Mutating an antibody Fv against Wigglesworthia IspD

The starting design was an antibody Fv that found no well-defined seat on its target, 2-C-methyl-D-erythritol 4-phosphate cytidylyltransferase (IspD) from Wigglesworthia glossinidia brevipalpis. All structures and binding effects here were predicted by a model, and none was measured.

Target sequence: MINHPEIIVIFPAAGIGKRMGYKYPKQYIKIKNKTILEHSISLFIDKIYVKKILIAINKKDYWFNKLSILKNKKINIVIGGKSRTESVISALKFVSKVDWVLVHDAVRPCLHKNDLNKLLKVINISPFGAILAAPIYDTVKKSYGNFISHTIKRNKLWRALTPQLFNLKILINCLKIITSKGEIITDESSALEKCGYKLNLVHGRSDNIKITYPEDLNFANFFINNIKE

Starting design: VH: QVQLVQSGAEVKKPGSSVKVSCKASGGTFSDYAMHWVRQAPGQGLEWIGYIIPIFGTAEYNQKFKDKATITADESTNTAYMELSSLRSEDTAVYYCAREGYESEDYLFDYWGQGTLVTVSS VL: DIQMTQSPSTLSASVGDRVTITCSASSSISDMHWYQQKPGKAPKLLIYAASSLESGVPARFSGSGSGTEFTLTISSLQPDDFATYYCQQYNSYPYTFGQGTKVEVK

A model of the two together, with the target as the first chain:
């Protein structure tokens, strides 16, 4: 019997990435001869405590089957939905025999192992989970149309990153509640917040970027070179 | 280069305990499984168990569950194995080995030099 | 528990000989390695996943087999190859080793 945590990692990857201007999903753009998706997965493949990796893809995804990573025994495909939340719920149907899940963006290829390790240590101190987050260092403005409404005090504000770590049963229940109420969420941690659970913030690196715009490709190319093994 | 350096040889009396250390260098400690393997004189290799340092919980071969206690200290990159209620049959060389992942397979890629524990009256 | 049984226990050979060591598993496995150990030294990985040669290991070493029967072959024994060889399964816990095969000078 295994006493250490065993973890399943979920990658919602059903999006098409229109903001990048490409005719195919942005997670399949290559940096250094590997797709962004492959870079985002690679840190998790070699972890003995990662039991399975579930990738939720678009039902009309014509690109995933060409990736060599598909041959890896840990990789399993699920068909995602129209939203990030639906894709995560679809993947959760295939999660069993673990107490913990990680949810990681398919377009965050620059994660450092030390950040992942810090996040996972929360298992020893919390029954609920945690997210990686970075402090906001730019001034934050609230808008009103095309005008500045006011400055939001950035003290105690954080950018939510991924991976996000969750107790499996709690995540499933919270996502059921949120979807039954028709509430819109942008990450899985907000489902737990709305259900009253206290999640830990884990200070992560600012270079754990989400590739959103074309210029992010240059940053990702640079940051991938700086990932220490 | 990963290196695993173990503590020195020990001579112990029956009924006592011993704590063997395995210090990792090369910055690859916390998220890899550290295993312990023993080899009695003139005998083969026998797997004891492992720990993944970030979680702090160990897994044991059932044969050694009441004999061995495996721990890790991330601040010093050191794994430990304590053997209790020592008997002459526990005389062996004890190795630490790191389990890595290469080409989709888990393997013991780095080994410590071994620690001889001799139990004699 | 999966038992790994090596044959022979001891093998006398001369430089240049073709040497074959077998390892039998008590149930079907797909996950096993071969190690070499010289006196006073830790084991050294030779072949992983039954047939893949570890970096830096001479091409005269090869592994084959599947299911319950696996072999390690040294095509032309060299002086450096006199050592003890162990098979190891990593298919399930507890990990288990064969009892060893000592290859010694004839």
């Amino acid at each position: 019997m295994i006493n250490h945590p065993e973890i399943i990692v979920i990658f919602p990857a059903a999006g098409i990435g229109k903001r990048m201007g490409y005719k195919y999903p942005k997670q399949y753009i290559k940096i250094k001869n590997k797709t962004i998706l492959e870079h985002s997965i690679s840190l998790f493949i070699d972890k003995i405590y990662v039991k399975k990796i579930l990738i939720a893809i678009n039902k009309k995804d014509y690109w995933f089957n060409k990736l060599s990573i598909l041959k890896n025994k840990k990789i399993n495909i699920v068909i995602g939905g129209k939203s990030r939340t639906e894709s995560v719920i679809s993947a959760l149907k295939f999660v069993s025999k673990v107490d913990w899940v990680l949810v990681h963006d398919a377009v965050r290829p620059c994660l450092h192992k030390n950040d992942l390790n810090k996040l996972l240590k929360v298992i020893n101190i919390s029954p609920f989970g945690a997210i990686l987050a970075a402090p906001i260092y730019d001034t934050v403005k609230k808008s009103y149309g095309n005008f500045i409404s006011h400055t939001i005090k950035r003290n105690k504000l954080w950018r939510a990153l991924t991976p996000q770590l969750f107790n499996l049963k709690i995540l499933i229940n919270c996502l059921k509640i949120i979807t039954s109420k028709g509430e819109i969420i942008t990450d899985e941690s907000s489902a737990l917040e709305k259900c009253g659970y206290k999640l830990n913030l884990v200070h992560g690196r600012s270079d754990n970027i989400k590739i959103t715009y074309p210029e992010d490709l240059n940053f990702a190319n640079f940051f991938i070179n700086n990932i220490k093994e | 280069q990963v290196q695993l350096v173990q503590s020195g040889a020990e001579v112990k009396k029956p009924g006592s305990s011993v704590k063997v250390s395995c210090k990792a260098s090369g910055g690859t400690f916390s998220d890899y499984a550290m295993h312990w393997v023993r080899q009695a004189p003139g005998q083969g290799l026998e797997w004891i168990g492992y720990i993944i340092p970030i979680f702090g919980t160990a897994e044991y071969n059932q044969k050694f569950k009441d004999k061995a206690t495996i721990t890790a200290d991330e601040s010093t990159n050191t794994a430990y194995m304590e053997l209790s209620s020592l008997r002459s049959e526990d005389t062996a060389v004890y190795y630490c080995a790191r389990e890595g992942y290469e080409s989709e397979d888990y393997l013991f890629d780095y080994w410590g030099q071994g620690t001889l524990v001799t139990v004699s009256s | 528990d999966i038992q790994m049984t090596q044959s022979p226990s001891t093998l006398s050979a001369s430089v240049g000989d073709r040497v074959t060591i077998t390892c039998s598993a008590s149930s079907s496995i797909s996950d096993m390695h071969w190690y070499q150990q010289k006196p006073g030294k830790a084991p050294k990985l030779l072949i992983y996943a039954a047939s893949s040669l570890e970096s830096g290991v001479p091409a005269r070493f090869s592994g084959s087999g599947s299911g319950t029967e696996f072999t390690l072959t040294i095509s032309s024994l060299q002086p450096d190859d006199f050592a003890t060889y162990y098979c190891q399964q990593y298919n399930s816990y507890p990990y288990t080793f064969g009892q060893g095969t000592k290859v010694e000078v004839k």

Residues are numbered sequentially along each chain, not by an antibody scheme, and the antibody's are marked heavy or light. Each step was built on and compared with the best design so far, called the reference.

Step 1. Heavy Asp31 to Leu changed a CDR-H1 residue that had no assignable partner. The predicted effect was unfavorable for binding. The antibody still had no settled position, so contacts could not explain the result, and the starting design remained the reference.

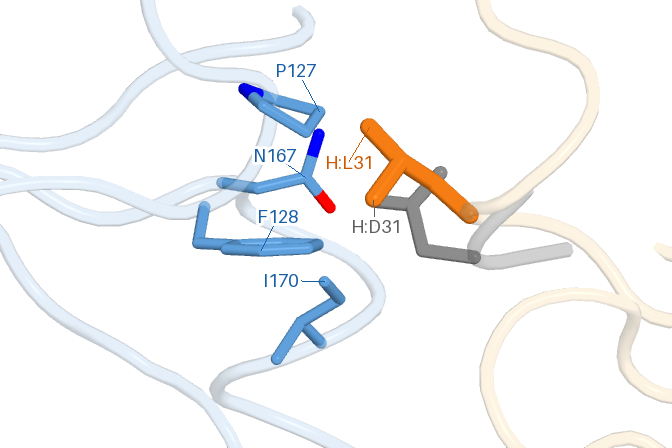
Heavy Asp31 to Leu, with the old binder laid onto the new pose, shows the old side chain in gray, the new in orange, and target Pro127, Phe128, Asn167 and Ile170 in blue. Each close-up shows one of several predicted models, with close polar atoms joined by dashes; the discussion ignores those that don't recur across predictions.

Step 2. Heavy Phe55 to Trp in CDR-H2 came with heavy Asp105 to Gly in CDR-H3; neither old residue had defined contacts. Predicted affinity went up slightly, and this variant became the reference. A pose emerged, with the tryptophan against target Pro5, Ile7, Tyr49, Leu120 and Ile123, hydrogen bonded to the Leu120 backbone. The glycine made no lasting contact, but removing a charged side chain may have helped its loop settle. The two contributions could not be separated.

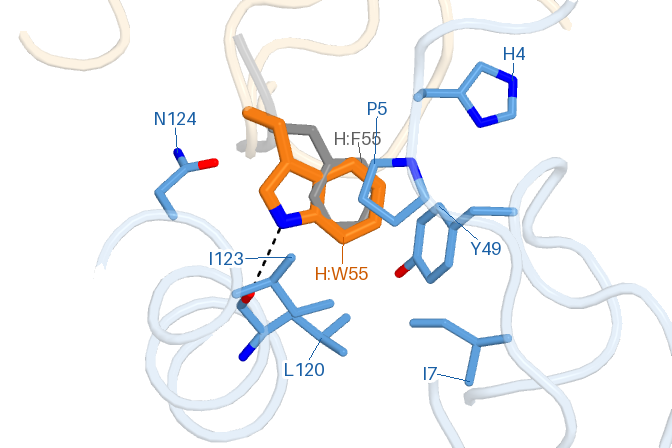
Heavy Phe55 to Trp is shown among target Pro5, Ile7, Tyr49, Leu120 and Ile123.

Step 3. Heavy Trp55 to Phe was combined with light Ser92 to Asp and light Tyr93 to Trp in CDR-L3. Heavy Trp55 had covered the hydrophobic patch around target Tyr49, the serine had no steady partner, and light Tyr93 had touched target Ile2. The variant was expected to lose affinity and was dropped. It could no longer be placed reliably, and no single mutation could be blamed.

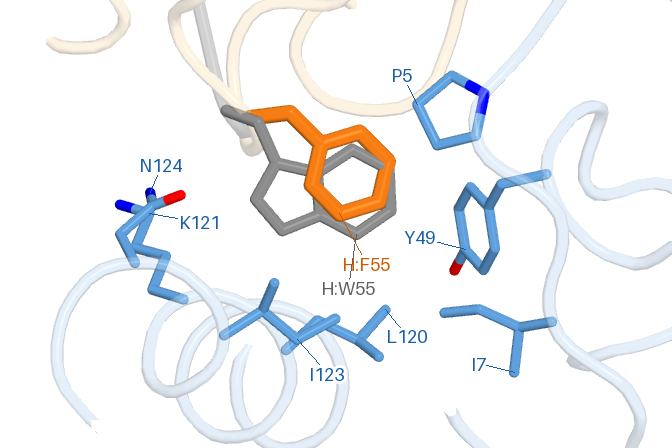
Heavy Trp55 to Phe is shown beside target Pro5, Tyr49, Leu120 and Ile123.

Step 4. Heavy Thr28 to Asp replaced a CDR-H1 residue resting on target Lys113, while heavy Trp55 to Ile replaced the ring on the hydrophobic patch. The computed effect was unfavorable for binding, and the reference stood. The pose became uncertain. Isoleucine may have been too small for the patch, though the aspartate could equally have been responsible.

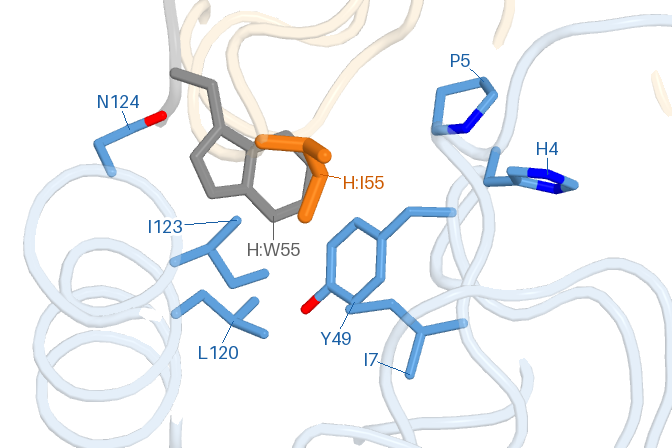
Heavy Trp55 to Ile is shown with target Pro5, Ile7, Tyr49 and Leu120.

Step 5. Heavy Ile52 to Asn in CDR-H2 was paired with light Tyr93 to Met. The isoleucine had packed against target His4 and Ile48, and the tyrosine against target Ile2. Predicted affinity fell sharply, and both mutations were discarded. No dependable pose remained, plausibly because a polar amide suited the nonpolar contact poorly, because the aromatic ring was lost, or both.

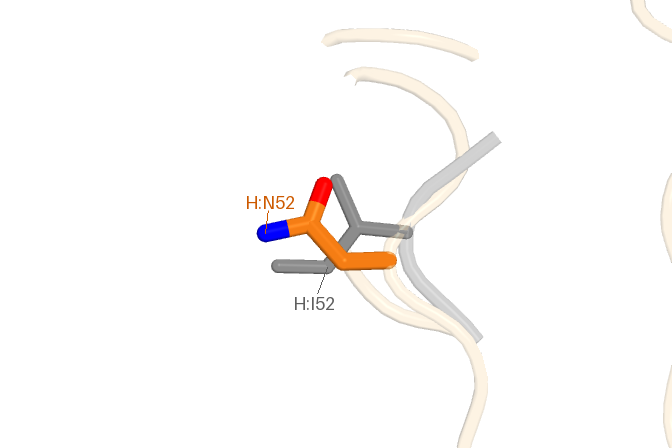
Heavy Ile52 to Asn is shown with the old binder laid onto the new pose and no target residue near enough to draw.

Step 6. Heavy Ser30 to Asn in CDR-H1 accompanied heavy Trp55 to Phe. The serine had grazed target Asn117, and the tryptophan had lain across the hydrophobic patch. The variant was predicted to gain affinity and became the reference. The asparagine brushed target Tyr49 and Asn117, while the phenylalanine kept target Pro5, Tyr49 and Ile123. New backbone hydrogen bonds joined heavy Asp31 to target Ile48 and light Asn91 to target Met1, although bonds to target Asp46 and Asn3 were lost. The smaller ring apparently sufficed, which cast suspicion on the light-chain mutations of step 3.

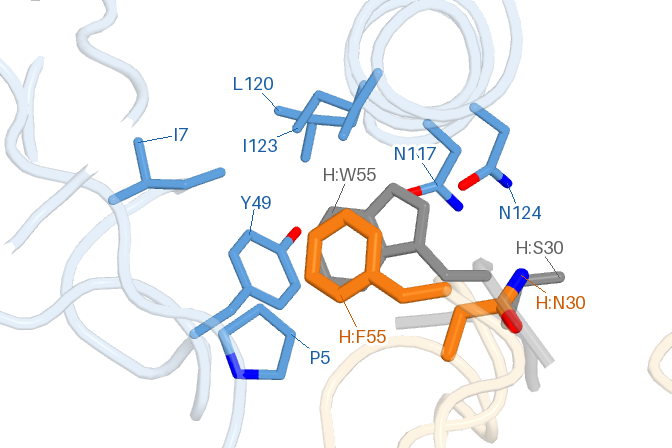
Heavy Trp55 to Phe and heavy Ser30 to Asn are shown with target Pro5, Tyr49, Asn117 and Ile123.

Step 7. Heavy Ile54 to Leu in CDR-H2 came with heavy Glu104 to Ser in CDR-H3. The isoleucine had sat among target Tyr49, Asn117, Leu120 and Lys121, and the glutamate had formed a salt bridge with target Lys73. The modelled effect was roughly neutral for binding, so the reference stayed. Leucine kept the same neighbors, and the serine's backbone hydrogen bonded to the lysine, suggesting that the salt bridge was dispensable.

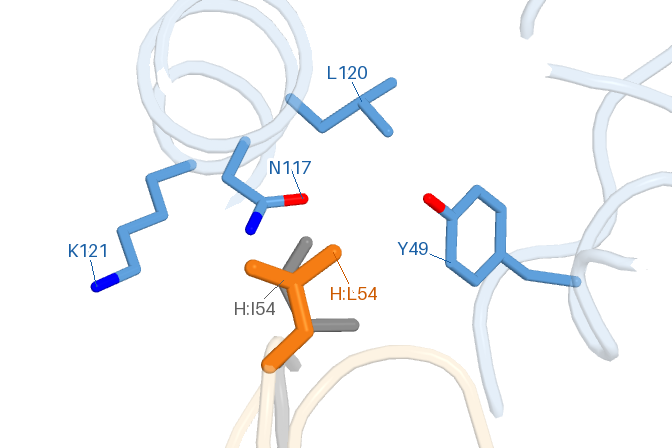
Heavy Ile54 to Leu is shown among target Tyr49, Asn117, Leu120 and Lys121.

Step 8. Heavy Ser103 to Gly and heavy Glu104 to Thr changed neighbors that had engaged target Asn72 and Lys73, respectively. Predicted affinity stayed about the same, and neither was kept. The glycine backbone hydrogen bonded to target Asn72, and the threonine leaned on target Lys73. This polar edge seemed to accept several kinds of contact.

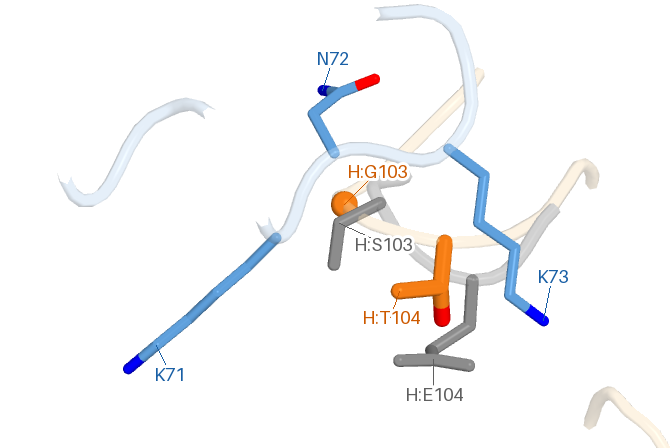
Heavy Ser103 to Gly and heavy Glu104 to Thr are shown beside target Lys71, Asn72 and Lys73.

Step 9. Heavy Ile54 to Leu returned with heavy Thr57 to Ile, also in CDR-H2. The first position lay by target Tyr49 and Leu120, and the threonine had only skimmed target Pro5. The variant was expected to keep about the affinity of the reference, which it did not replace. Leucine again preserved its contacts, and the new isoleucine met target Asn3 and His4. Losses elsewhere, including heavy Thr28 on target Lys113, may have offset the added packing.

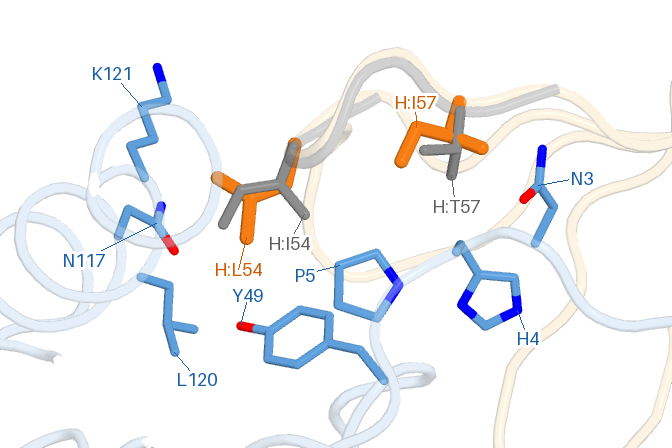
Heavy Ile54 to Leu and heavy Thr57 to Ile are shown with target Asn3, His4, Pro5, Tyr49 and Leu120.

Step 10. Heavy Asn30 to Ser was joined by heavy Gly100 to Arg in CDR-H3. The asparagine had lightly touched target Tyr49 and Asn117, and the glycine target Ile48. The predicted effect was about neutral for binding, leaving the reference unchanged. Both replacements made only glancing contacts, and the arginine formed no salt bridge with nearby target Asp46. Heavy Tyr32 regained its bond to that aspartate as heavy Asp31 lost its bond to target Ile48, perhaps an even trade.

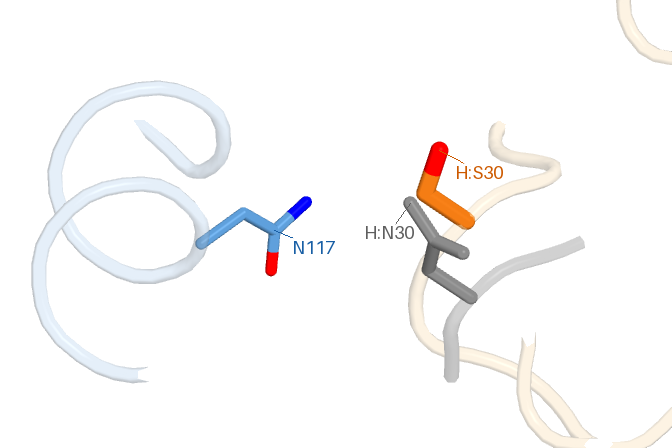
Heavy Asn30 to Ser is shown next to target Asn117.

Step 11. Heavy Glu99 to Met in CDR-H3 was paired with light Tyr95 to Met in CDR-L3. The glutamate had rested against target Ile48, and the tyrosine had grazed target Met1 and Ile2. Predicted affinity went down, and the pair was set aside. Heavy Met99 scarcely reached target Ile48, and light Met95 held no steady contact. Looser packing at either site could have explained the decline.

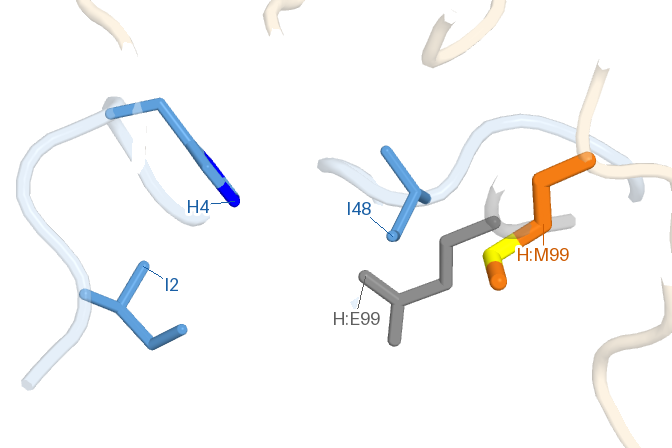
Heavy Glu99 to Met is shown with target Ile2, His4 and Ile48.

Step 12. Heavy Glu99 to Gln, on its own, changed the same residue beside target Ile48. The variant was predicted to gain affinity and became the reference. Glutamine kept that packing and added a hydrogen bond to the backbone of target Asp46. The pose shifted, bringing heavy Tyr32 onto that aspartate while heavy Phe55 left target Ile123. The likely advantage was that an amide, unlike glutamate or methionine, can donate a hydrogen bond, and it also removed a negative charge near the target's acid.

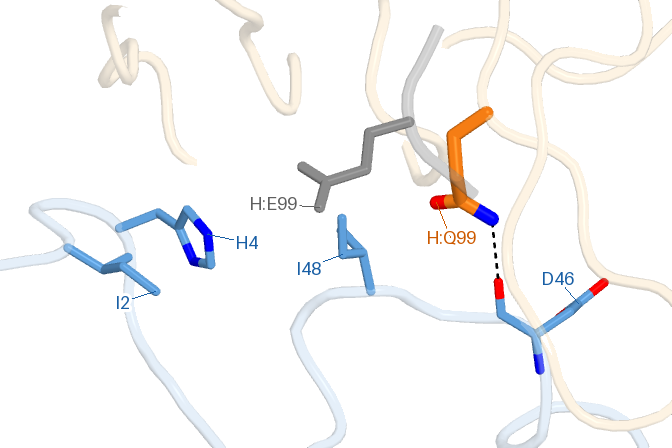
Heavy Glu99 to Gln is shown with target Ile2, His4, Asp46 and Ile48.

Step 13. Heavy Thr57 to Ile and heavy Glu104 to Ser came with light Ser30 to Asp in CDR-L1. The threonine had touched target Asn3, and the other two had hydrogen bonded to target Lys73. The computed effect was unfavorable for binding, and none was retained. The isoleucine added target His4, the new serine bonded to the backbones of target Lys71 and Lys73, and the aspartate formed a salt bridge with the latter. However, heavy Gln99 lost its hydrogen bond and light Tyr90 left target Ile48, which may have outweighed those gains.

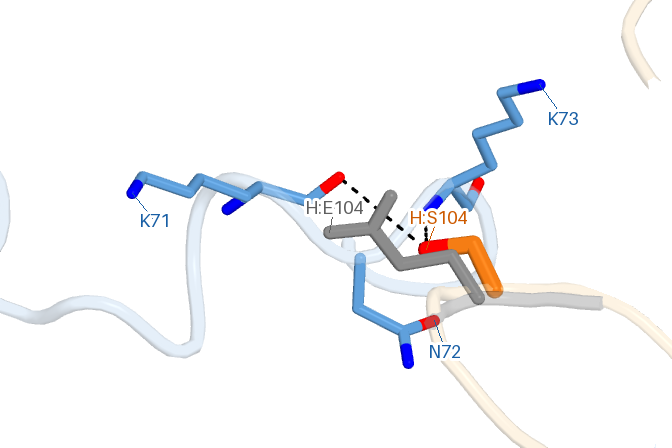
Heavy Glu104 to Ser is shown beside target Lys71, Asn72 and Lys73.

Step 14. Heavy Thr28 to Lys replaced the residue lying against target Lys113. Predicted affinity went down, so the threonine stayed. The new lysine only brushed target Lys113 and Glu229, and heavy Tyr32 lost its hold on target Asp46. Repulsion between the lysines may have contributed, although the aspartate variant in step 4 had given no support for the opposite charge.

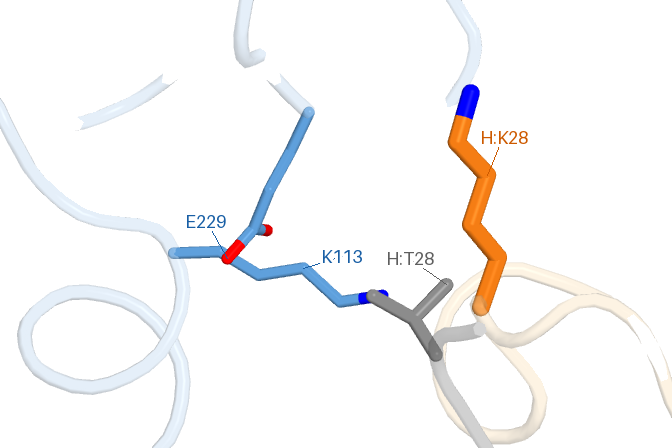
Heavy Thr28 to Lys is shown with target Lys113 and Glu229.

Step 15. Heavy Gly105 to Glu added a side chain at a position with no steady target contact. The variant was expected to lose a great deal of affinity and was rejected. The antibody no longer had a defined pose, just as when aspartate stood here. The loop probably needed glycine's small size or flexibility, or could not tolerate an acid.

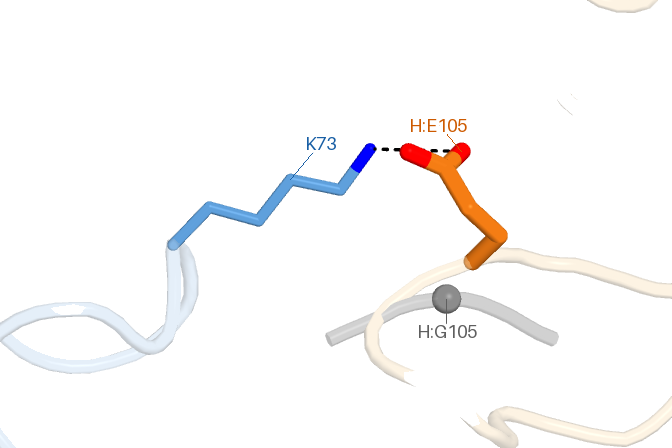
Heavy Gly105 to Glu is shown near target Lys73.

The best design overall was the reference from step 12, carrying heavy Ser30 to Asn, heavy Glu99 to Gln and heavy Asp105 to Gly. It was predicted to bind far better than the start, with moderate confidence in the interface.

Final design: VH: QVQLVQSGAEVKKPGSSVKVSCKASGGTFNDYAMHWVRQAPGQGLEWIGYIIPIFGTAEYNQKFKDKATITADESTNTAYMELSSLRSEDTAVYYCARQGYESEGYLFDYWGQGTLVTVSS VL: DIQMTQSPSTLSASVGDRVTITCSASSSISDMHWYQQKPGKAPKLLIYAASSLESGVPARFSGSGSGTEFTLTISSLQPDDFATYYCQQYNSYPYTFGQGTKVEVK

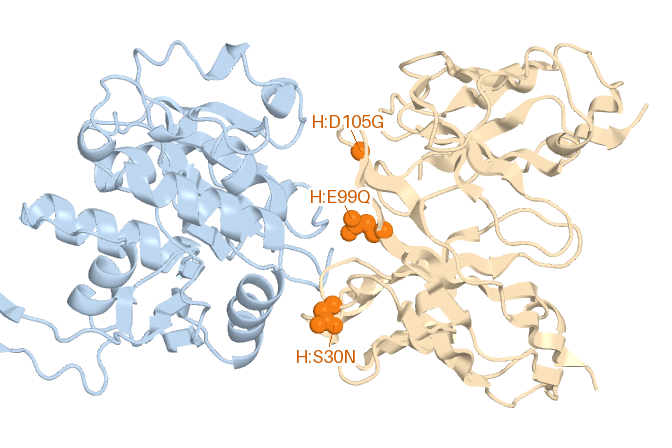
The final complex is shown with the target in pale blue, the binder in pale orange and the side chains that differ from the start as orange spheres.

The predictions favored a nonpolar CDR-H2 over target Pro5, Ile48, Tyr49 and Leu120, with isoleucine at heavy 52, isoleucine or leucine at heavy 54 and an aromatic ring at heavy 55. In CDR-H3, single mutations supported glutamine at heavy 99, bonding to the target Asp46 backbone, and glycine at heavy 105. Heavy Tyr32, Tyr101 and Tyr106 supplied packing and hydrogen bonds around target Asp46 and Lys74, while heavy Tyr50, heavy Glu59 and light Tyr93 held the target's amino terminus. Heavy Asp31, heavy Glu74 and light Asp31 paired with target Lys47, Lys121 and Lys73, respectively.

The predictions disfavored an acid at heavy 105, lysine at heavy 28 and leucine at heavy 31. Less certainly, because those mutations came in combination, they argued against asparagine at heavy 52, methionine at heavy 99 and replacing light Tyr93 or Tyr95. Extra contacts around target Lys73 brought no predicted gain when the hold on target Asp46 and Ile48 loosened.